# Mutating a minibinder against a ribosomal subunit interface protein

The target was a ribosomal subunit interface protein from Candidatus Paceibacterota, possibly a single domain of it.

Target sequence: MNILVHAKNGEATKALRSFIKNQIKKVEKLGVPIRQVQVFLENIARKDSDPHRASVVVDVEVAGKKKVSVRSRAYDLYQAVVDASQDVLRQVRKQKEKNLTNTRKQQREIFRETEE

Starting binder: SSEERERAFERIGEIGSAFVTGSPDPAERRRFLAENRALLKRIAEEVRRGDPEIAREFSEPLRFLQSQPGPEAREFIADLRGIIGDEVFERLQQ

This is the structural model for those sequences.
Amino acid sequence: MNILVHAKNGEATKALRSFIKNQIKKVEKLGVPIRQVQVFLENIARKDSDPHRASVVVDVEVAGKKKVSVRSRAYDLYQAVVDASQDVLRQVRKQKEKNLTNTRKQQREIFRETEE
Amino acid sequence: SSEERERAFERIGEIGSAFVTGSPDPAERRRFLAENRALLKRIAEEVRRGDPEIAREFSEPLRFLQSQPGPEAREFIADLRGIIGDEVFERLQQ
Repeated sequence: MNILVHAKNGEATKALRSFIKNQIKKVEKLGVPIRQVQVFLENIARKDSDPHRASVVVDVEVAGKKKVSVRSRAYDLYQAVVDASQDVLRQVRKQKEKNLTNTRKQQREIFRETEE
Repeated sequence: SSEERERAFERIGEIGSAFVTGSPDPAERRRFLAENRALLKRIAEEVRRGDPEIAREFSEPLRFLQSQPGPEAREFIADLRGIIGDEVFERLQQ
């Protein structure tokens, strides 16, 4: 699985990059054909009081399927990554189940949950 | 070396991820600390000297690890504190 990590200021630490890759690897265990995952570390506000000063976007490309895109905001990047990886796992799992049951309504509800 | 330091921080990120996902291998964490004891002491000295980049690379994952519940994270943090010393550990909290 190809995982690309993009930081707006080019400043993601080695520990954070490794943390991200290991959190995202959980999606591989679903057994779906993932082509690429892109992680964007964005919108880090500098005010200490902002509970949403860290932002993470995760884009998952599954072969032959619609891209899954998730955004999470939190007080720090590690927590934002945790939240985003959990949402990605949930949406990819639902996409897999949807292909077995062929229901498009569940996909729209998932998108609404991740737009926050 | 710089490469050894980078690999150590990569392993710290892996360990942090394992705490979130409930990874149960405490032997691997102990092995990491044992194999890298001297390196971690040298990194602690660089933090003591005031290198801000090395301090950031250490403090960010440390803060996350300290927020993790459970006795295994506390044990890892206590062992790490024993290696790098109380003074450096407290500086990394800032």

All structures and mutational effects described here were computed, and none was measured by experiment.

## Trial 1: V20L

V20, in the binder's first helix, rested against the target's F19 and V82. Lengthening it to leucine made predicted binding much weaker. L20 kept V82 but lost F19, and binder E10 lost its hydrogen bond to target S18. The site probably suited valine's compact shape, so the starting design remained the current lead.

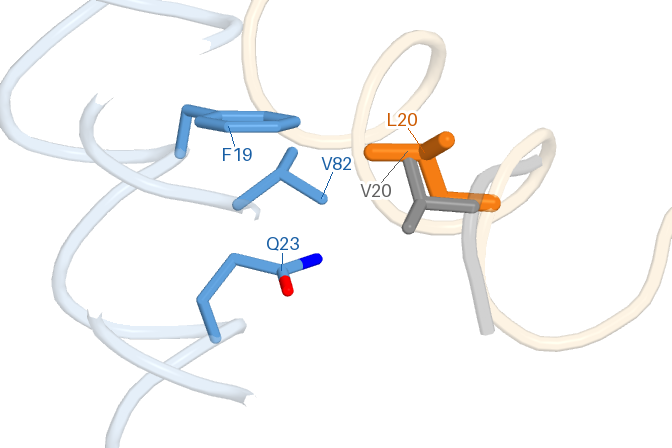
V20L near target F19, Q23 and V82, with the old side chain gray, the new one orange and target residues blue. These views use one predicted model apiece and draw its polar contacts as dashes; the text goes by what most predictions agree on, which may be fewer bonds.

## Trial 2: G16K

Binder G16, also in helix 1, only grazed target F19. With lysine there, predicted affinity decreased sharply. The complex could no longer be modelled reliably, perhaps because a long, charged side chain had no room beside the aromatic ring.

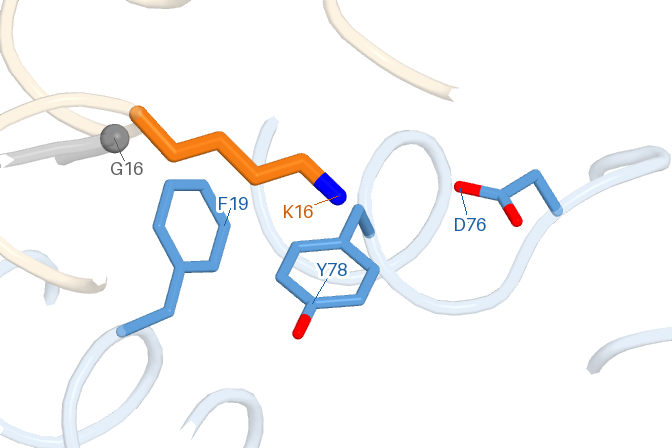
G16K with target F19, D76 and Y78.

## Trial 3: F64L

F64, in the binder's third helix, lay against target F19 and Y78. Its mutation to leucine greatly weakened predicted binding. No dependable arrangement of the two proteins emerged. Leucine is hydrophobic too, but probably could not replace the broad, flat face of the ring.

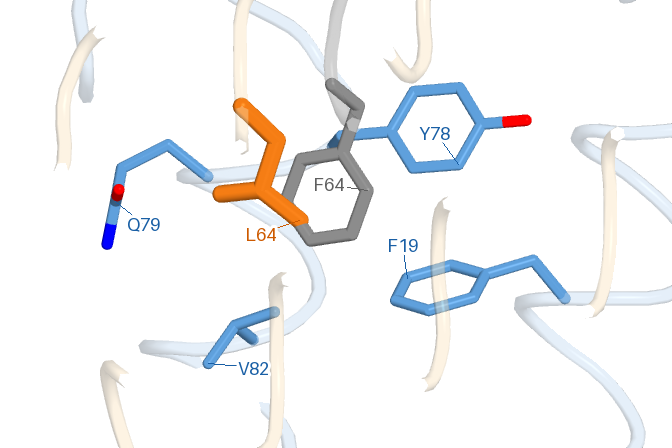
F64L with target F19, Y78, Q79 and V82.

## Trial 4: T21Y

Binder T21, in helix 1, touched target K26. Tyrosine in its place caused a large decrease in predicted affinity. Y21 hydrogen-bonded to target Q23 and S85 and met K26, Q86 and L89, but binder R56 lost its bond to the target's E11 backbone. Accommodating the ring may have disturbed the fit elsewhere.

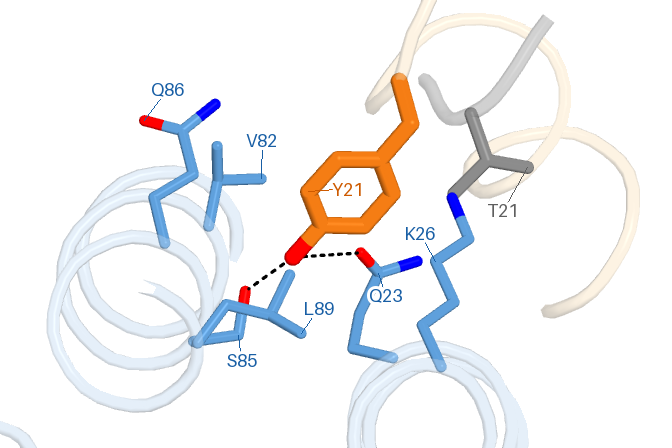
T21Y with target Q23, K26, S85, Q86 and L89.

## Trial 5: S67R

S67, in binder helix 3, had no lasting contact with the target. Changing it to arginine increased predicted affinity. R67 formed a salt bridge with target D76, while binder E57 gained a hydrogen bond to the target's K14 backbone. The long, positive side chain likely helped by reaching a charge that serine could not. This design became the current lead, and later trials carried S67R.

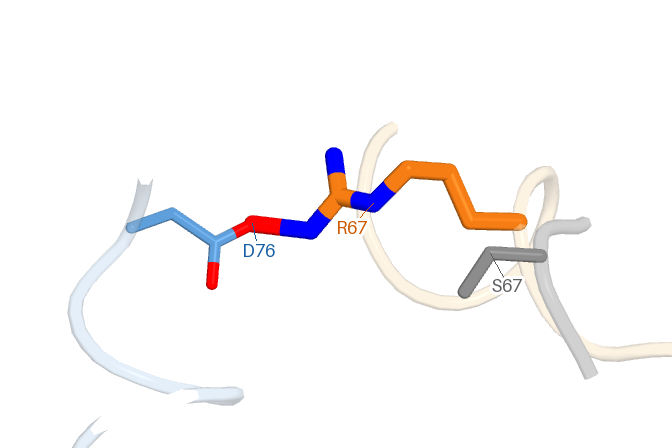
S67R with target D76.

## Trial 6: G13A

Binder G13, in helix 1, brushed target A15, S18 and F19. Adding alanine's methyl group left predicted affinity essentially unchanged. A13 nestled against target F19 and Y78, but the binder moved and its V20 lost F19. Gains and losses may have cancelled, and the current lead kept glycine.

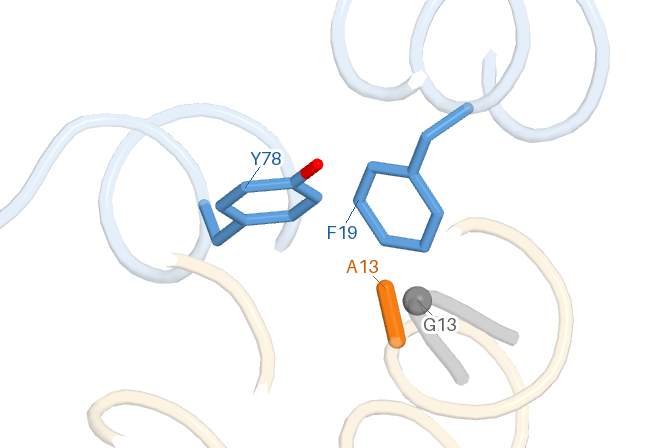
G13A with target F19 and Y78, the old binder superimposed on the new pose.

## Trial 7: E60W

In the current lead, E60 of helix 3 lay against target T13 and Y78 and hydrogen-bonded to both. Predicted binding was far weaker with tryptophan. W60 only skimmed target N43 and Y78, and binder R56 lost its hold on target E11 and T13. The site probably needed glutamate's hydrogen-bond acceptors more than a large nonpolar surface.

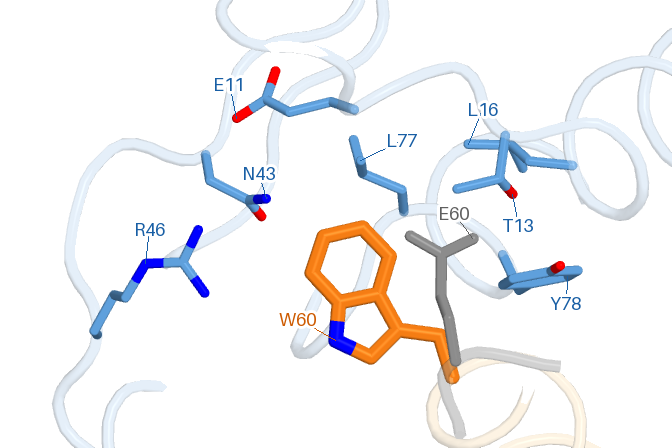
E60W with target E11, T13, N43 and Y78.

## Trial 8: F64V

Binder F64, the ring against target F19 and Y78, was next mutated to valine. Predicted affinity decreased steeply. As with leucine, the binder could not be placed with any certainty, suggesting that smaller aliphatic side chains did not fill this aromatic site.

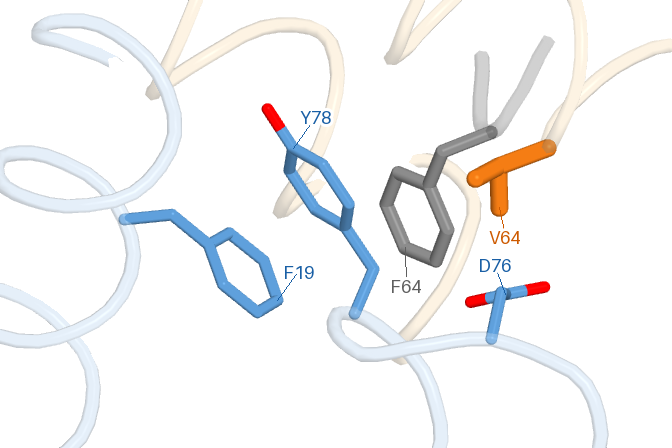
F64V with target F19, D76 and Y78.

## Trial 9: E60L

Leucine replaced binder E60, the hydrogen-bond partner of target T13 and Y78. The mutation weakened predicted binding considerably. L60 made only faint contact with Y78, and binder R56 again let go of target E11 and T13. Since leucine is near glutamate's size, lost polarity was a likelier explanation than bulk for both mutations here.

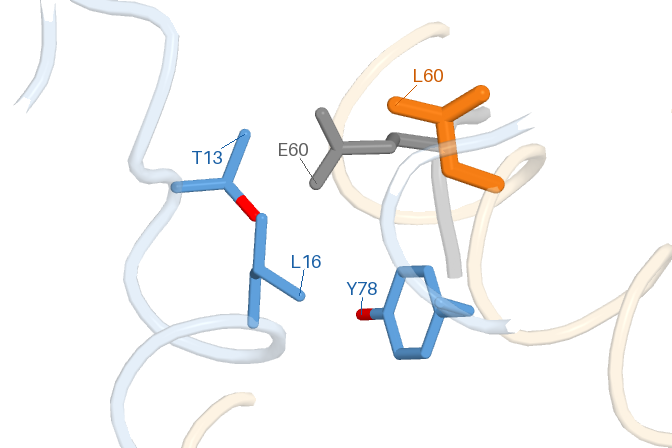
E60L with target T13, L16 and Y78.

## Trial 10: E10G

Binder E10, in helix 1, leaned on target K14 and S18, with a backbone hydrogen bond to S18. Cutting it back to glycine brought a large decrease in predicted affinity. G10 made no persistent target contact. Removing the side chain probably left a gap, and glycine may also have loosened the helix.

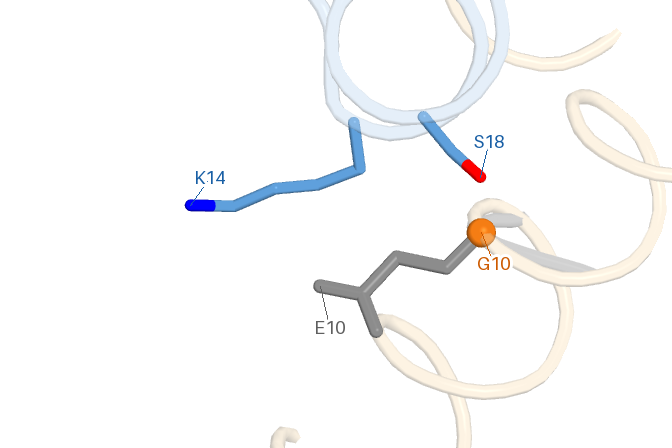
E10G with target K14 and S18.

## Trial 11: E57S

E57, in binder helix 3, touched target T13 and held K14 through a salt bridge and a hydrogen bond to its backbone. Serine there gave much weaker predicted binding. S57 only grazed target T13, A15 and Y78, probably lacking the necessary reach and charge. Binder E6 formed a salt bridge with K14 instead, apparently without compensating.

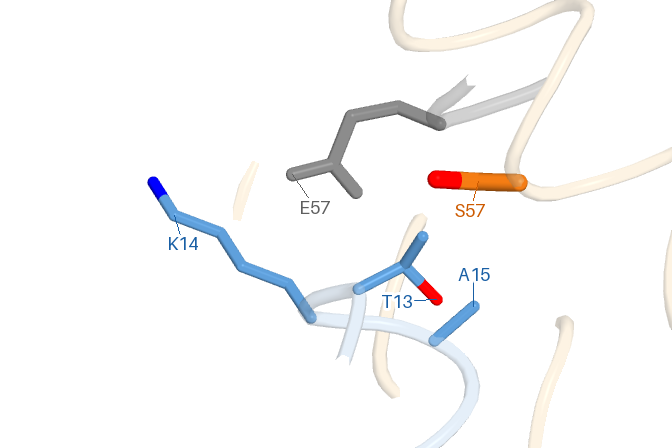
E57S with target T13, K14 and A15.

## Trial 12: E10A

Alanine was tried in place of binder E10, which contacted target K14 and S18. Predicted affinity decreased, though less than with glycine. A10 lightly touched target A15 and S18, and binder R56, E57 and E60 lost hydrogen bonds to the target. A methyl group seemed too small to fill the space.

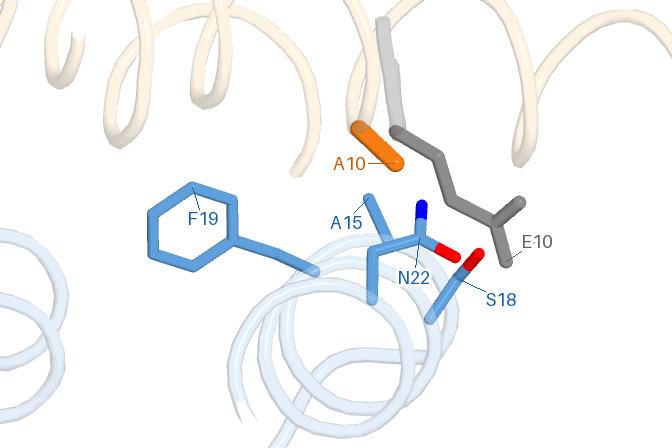
E10A with target A15, S18, F19 and N22, the old binder superimposed on the new pose.

## Trial 13: R67K

Binder R67, paired with target D76, was exchanged for lysine. Predicted binding stayed about the same. K67 preserved the salt bridge, suggesting that either long, positive side chain could serve. The current lead retained arginine.

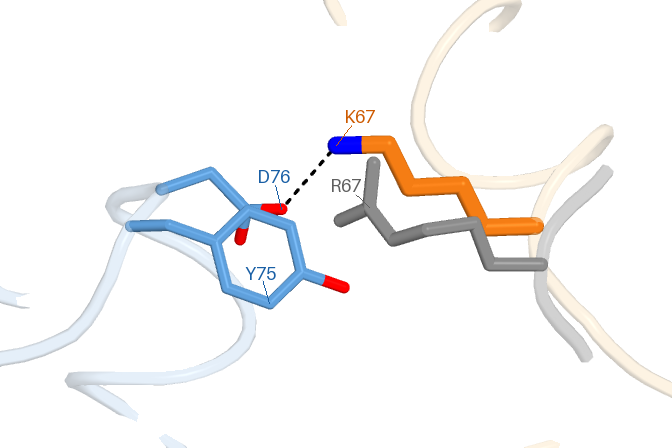
R67K with target Y75 and D76.

## Trial 14: F9Y

Binder F9, in helix 1, had only glancing contact with target K14 and A15. Adding a hydroxyl to make tyrosine decreased predicted affinity greatly. Y9 settled against K14, while binder E10 lost that residue and E60 lost target T13. These rearrangements did not clearly explain so large an effect.

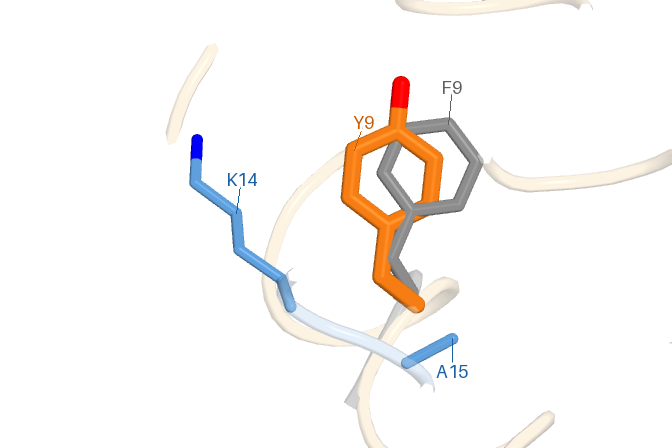
F9Y with target K14 and A15.

## Trial 15: R67H

Histidine replaced binder R67, the salt-bridge partner of target D76. Predicted binding became much weaker. H67 rested on target Y75 and made no salt bridge. Shorter than arginine or lysine and mostly uncharged at neutral pH, it was probably a poor match for the aspartate.

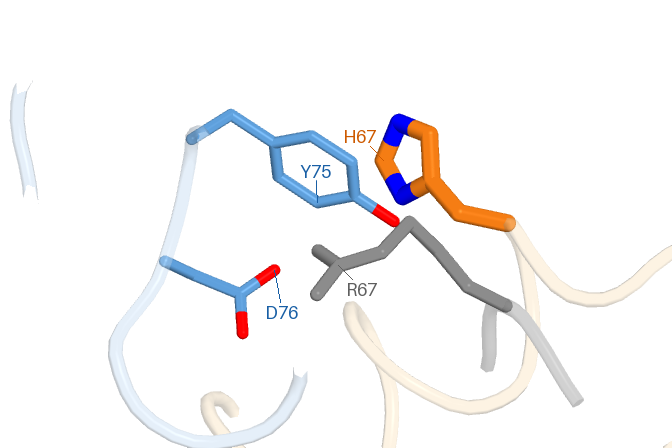
R67H with target Y75 and D76.

## Trial 16: V20L

Binder V20, against target F19 and V82, was again changed to leucine, now alongside R67. Once more, predicted affinity decreased sharply. This time L20 kept F19 and lost V82. In neither background did it hold both, which supported the idea of a shape mismatch.

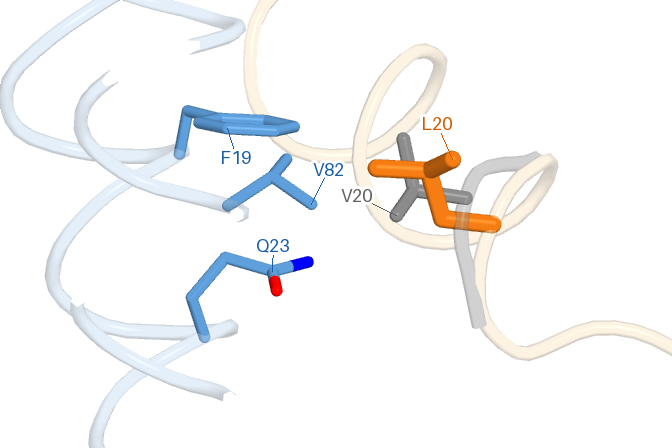
V20L with target F19, Q23 and V82.

## Trial 17: R56Q

R56, in binder helix 3, hydrogen-bonded to the backbone of target E11 and lay against T13. Glutamine made predicted binding weaker. Q56 found no regular partner on the target, and binder E60 also lost T13. Arginine's length probably let it reach and steady this target loop.

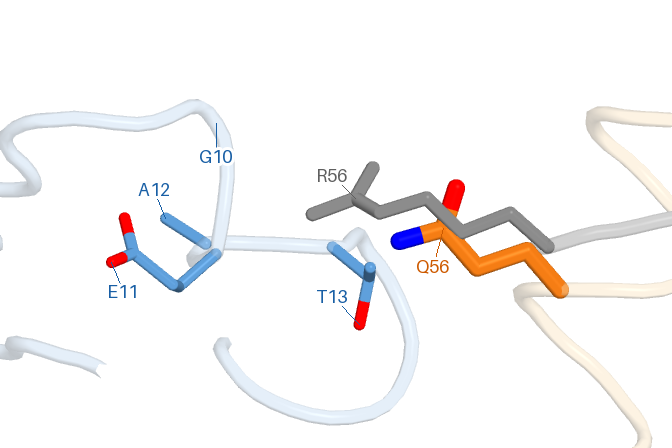
R56Q with target G10, E11, A12 and T13.

## Trial 18: E10V

Binder E10, in contact with target K14 and S18, was mutated to valine. Predicted affinity increased. V10 fitted against target A15 and S18, and the binder repositioned: its E6 gained a hydrogen bond to S18 and its E14 met target F19, although V20 lost F19. Valine likely supplied nonpolar bulk that glycine and alanine lacked, making glutamate's charge dispensable. The mutation was kept.

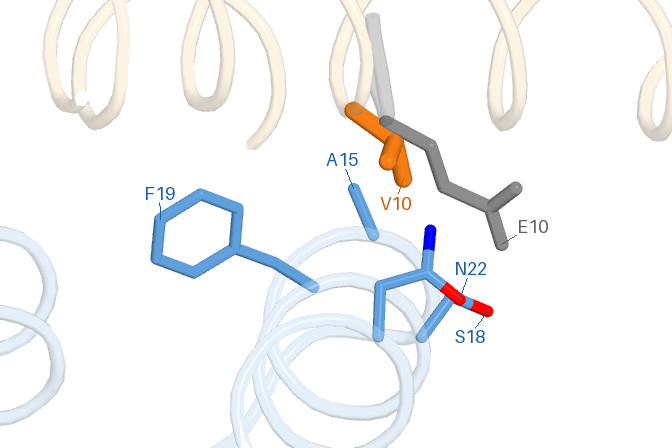
E10V with target A15, S18, F19 and N22, the old binder superimposed on the new pose.

## What this target wants from a binder

The best design carried S67R and E10V. Its predicted binding was much stronger than that of the starting design, and its interface was modelled with confidence.

Final binder: SSEERERAFVRIGEIGSAFVTGSPDPAERRRFLAENRALLKRIAEEVRRGDPEIAREFSEPLRFLQRQPGPEAREFIADLRGIIGDEVFERLQQ

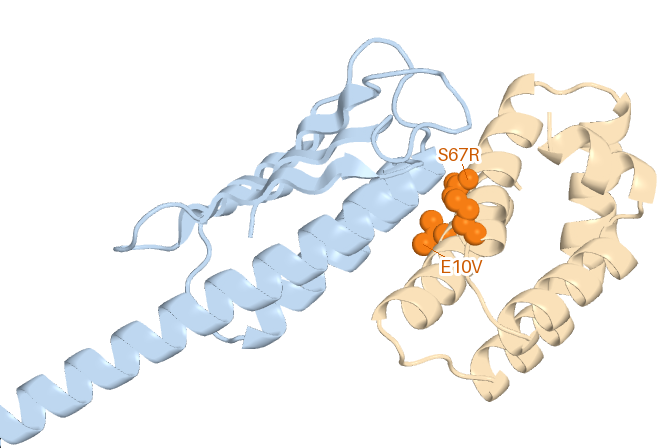
The final complex, with the target pale blue, the binder pale orange and the mutated side chains V10 and R67 as orange spheres.

On binder helix 1, the predictions favored compact, nonpolar side chains: valine at position 10 against target A15 and S18, and valine at 20 against target V82. Position 13 tolerated glycine or alanine.

On helix 3, they favored the aromatic F64, which ended up against target Y78, Q79 and V82, and arginine or lysine at 67 for target D76. They also favored keeping the long, charged R56, E57 and E60. In the final model, R56 and E57 hydrogen-bonded to the target backbone at G10, E11 and A15, while E60 lay against target Y78. Binder R63 formed a salt bridge with target D48, but was never varied.

The predictions argued against the larger side chains tried at binder positions 9, 16, 20 and 21, smaller aliphatic ones at 64, and hydrophobic replacements at 60. They also disfavored glycine or alanine at 10, shorter neutral residues at 56 and 57, and histidine at 67. New local contacts, as Y21 showed, did not ensure stronger predicted binding.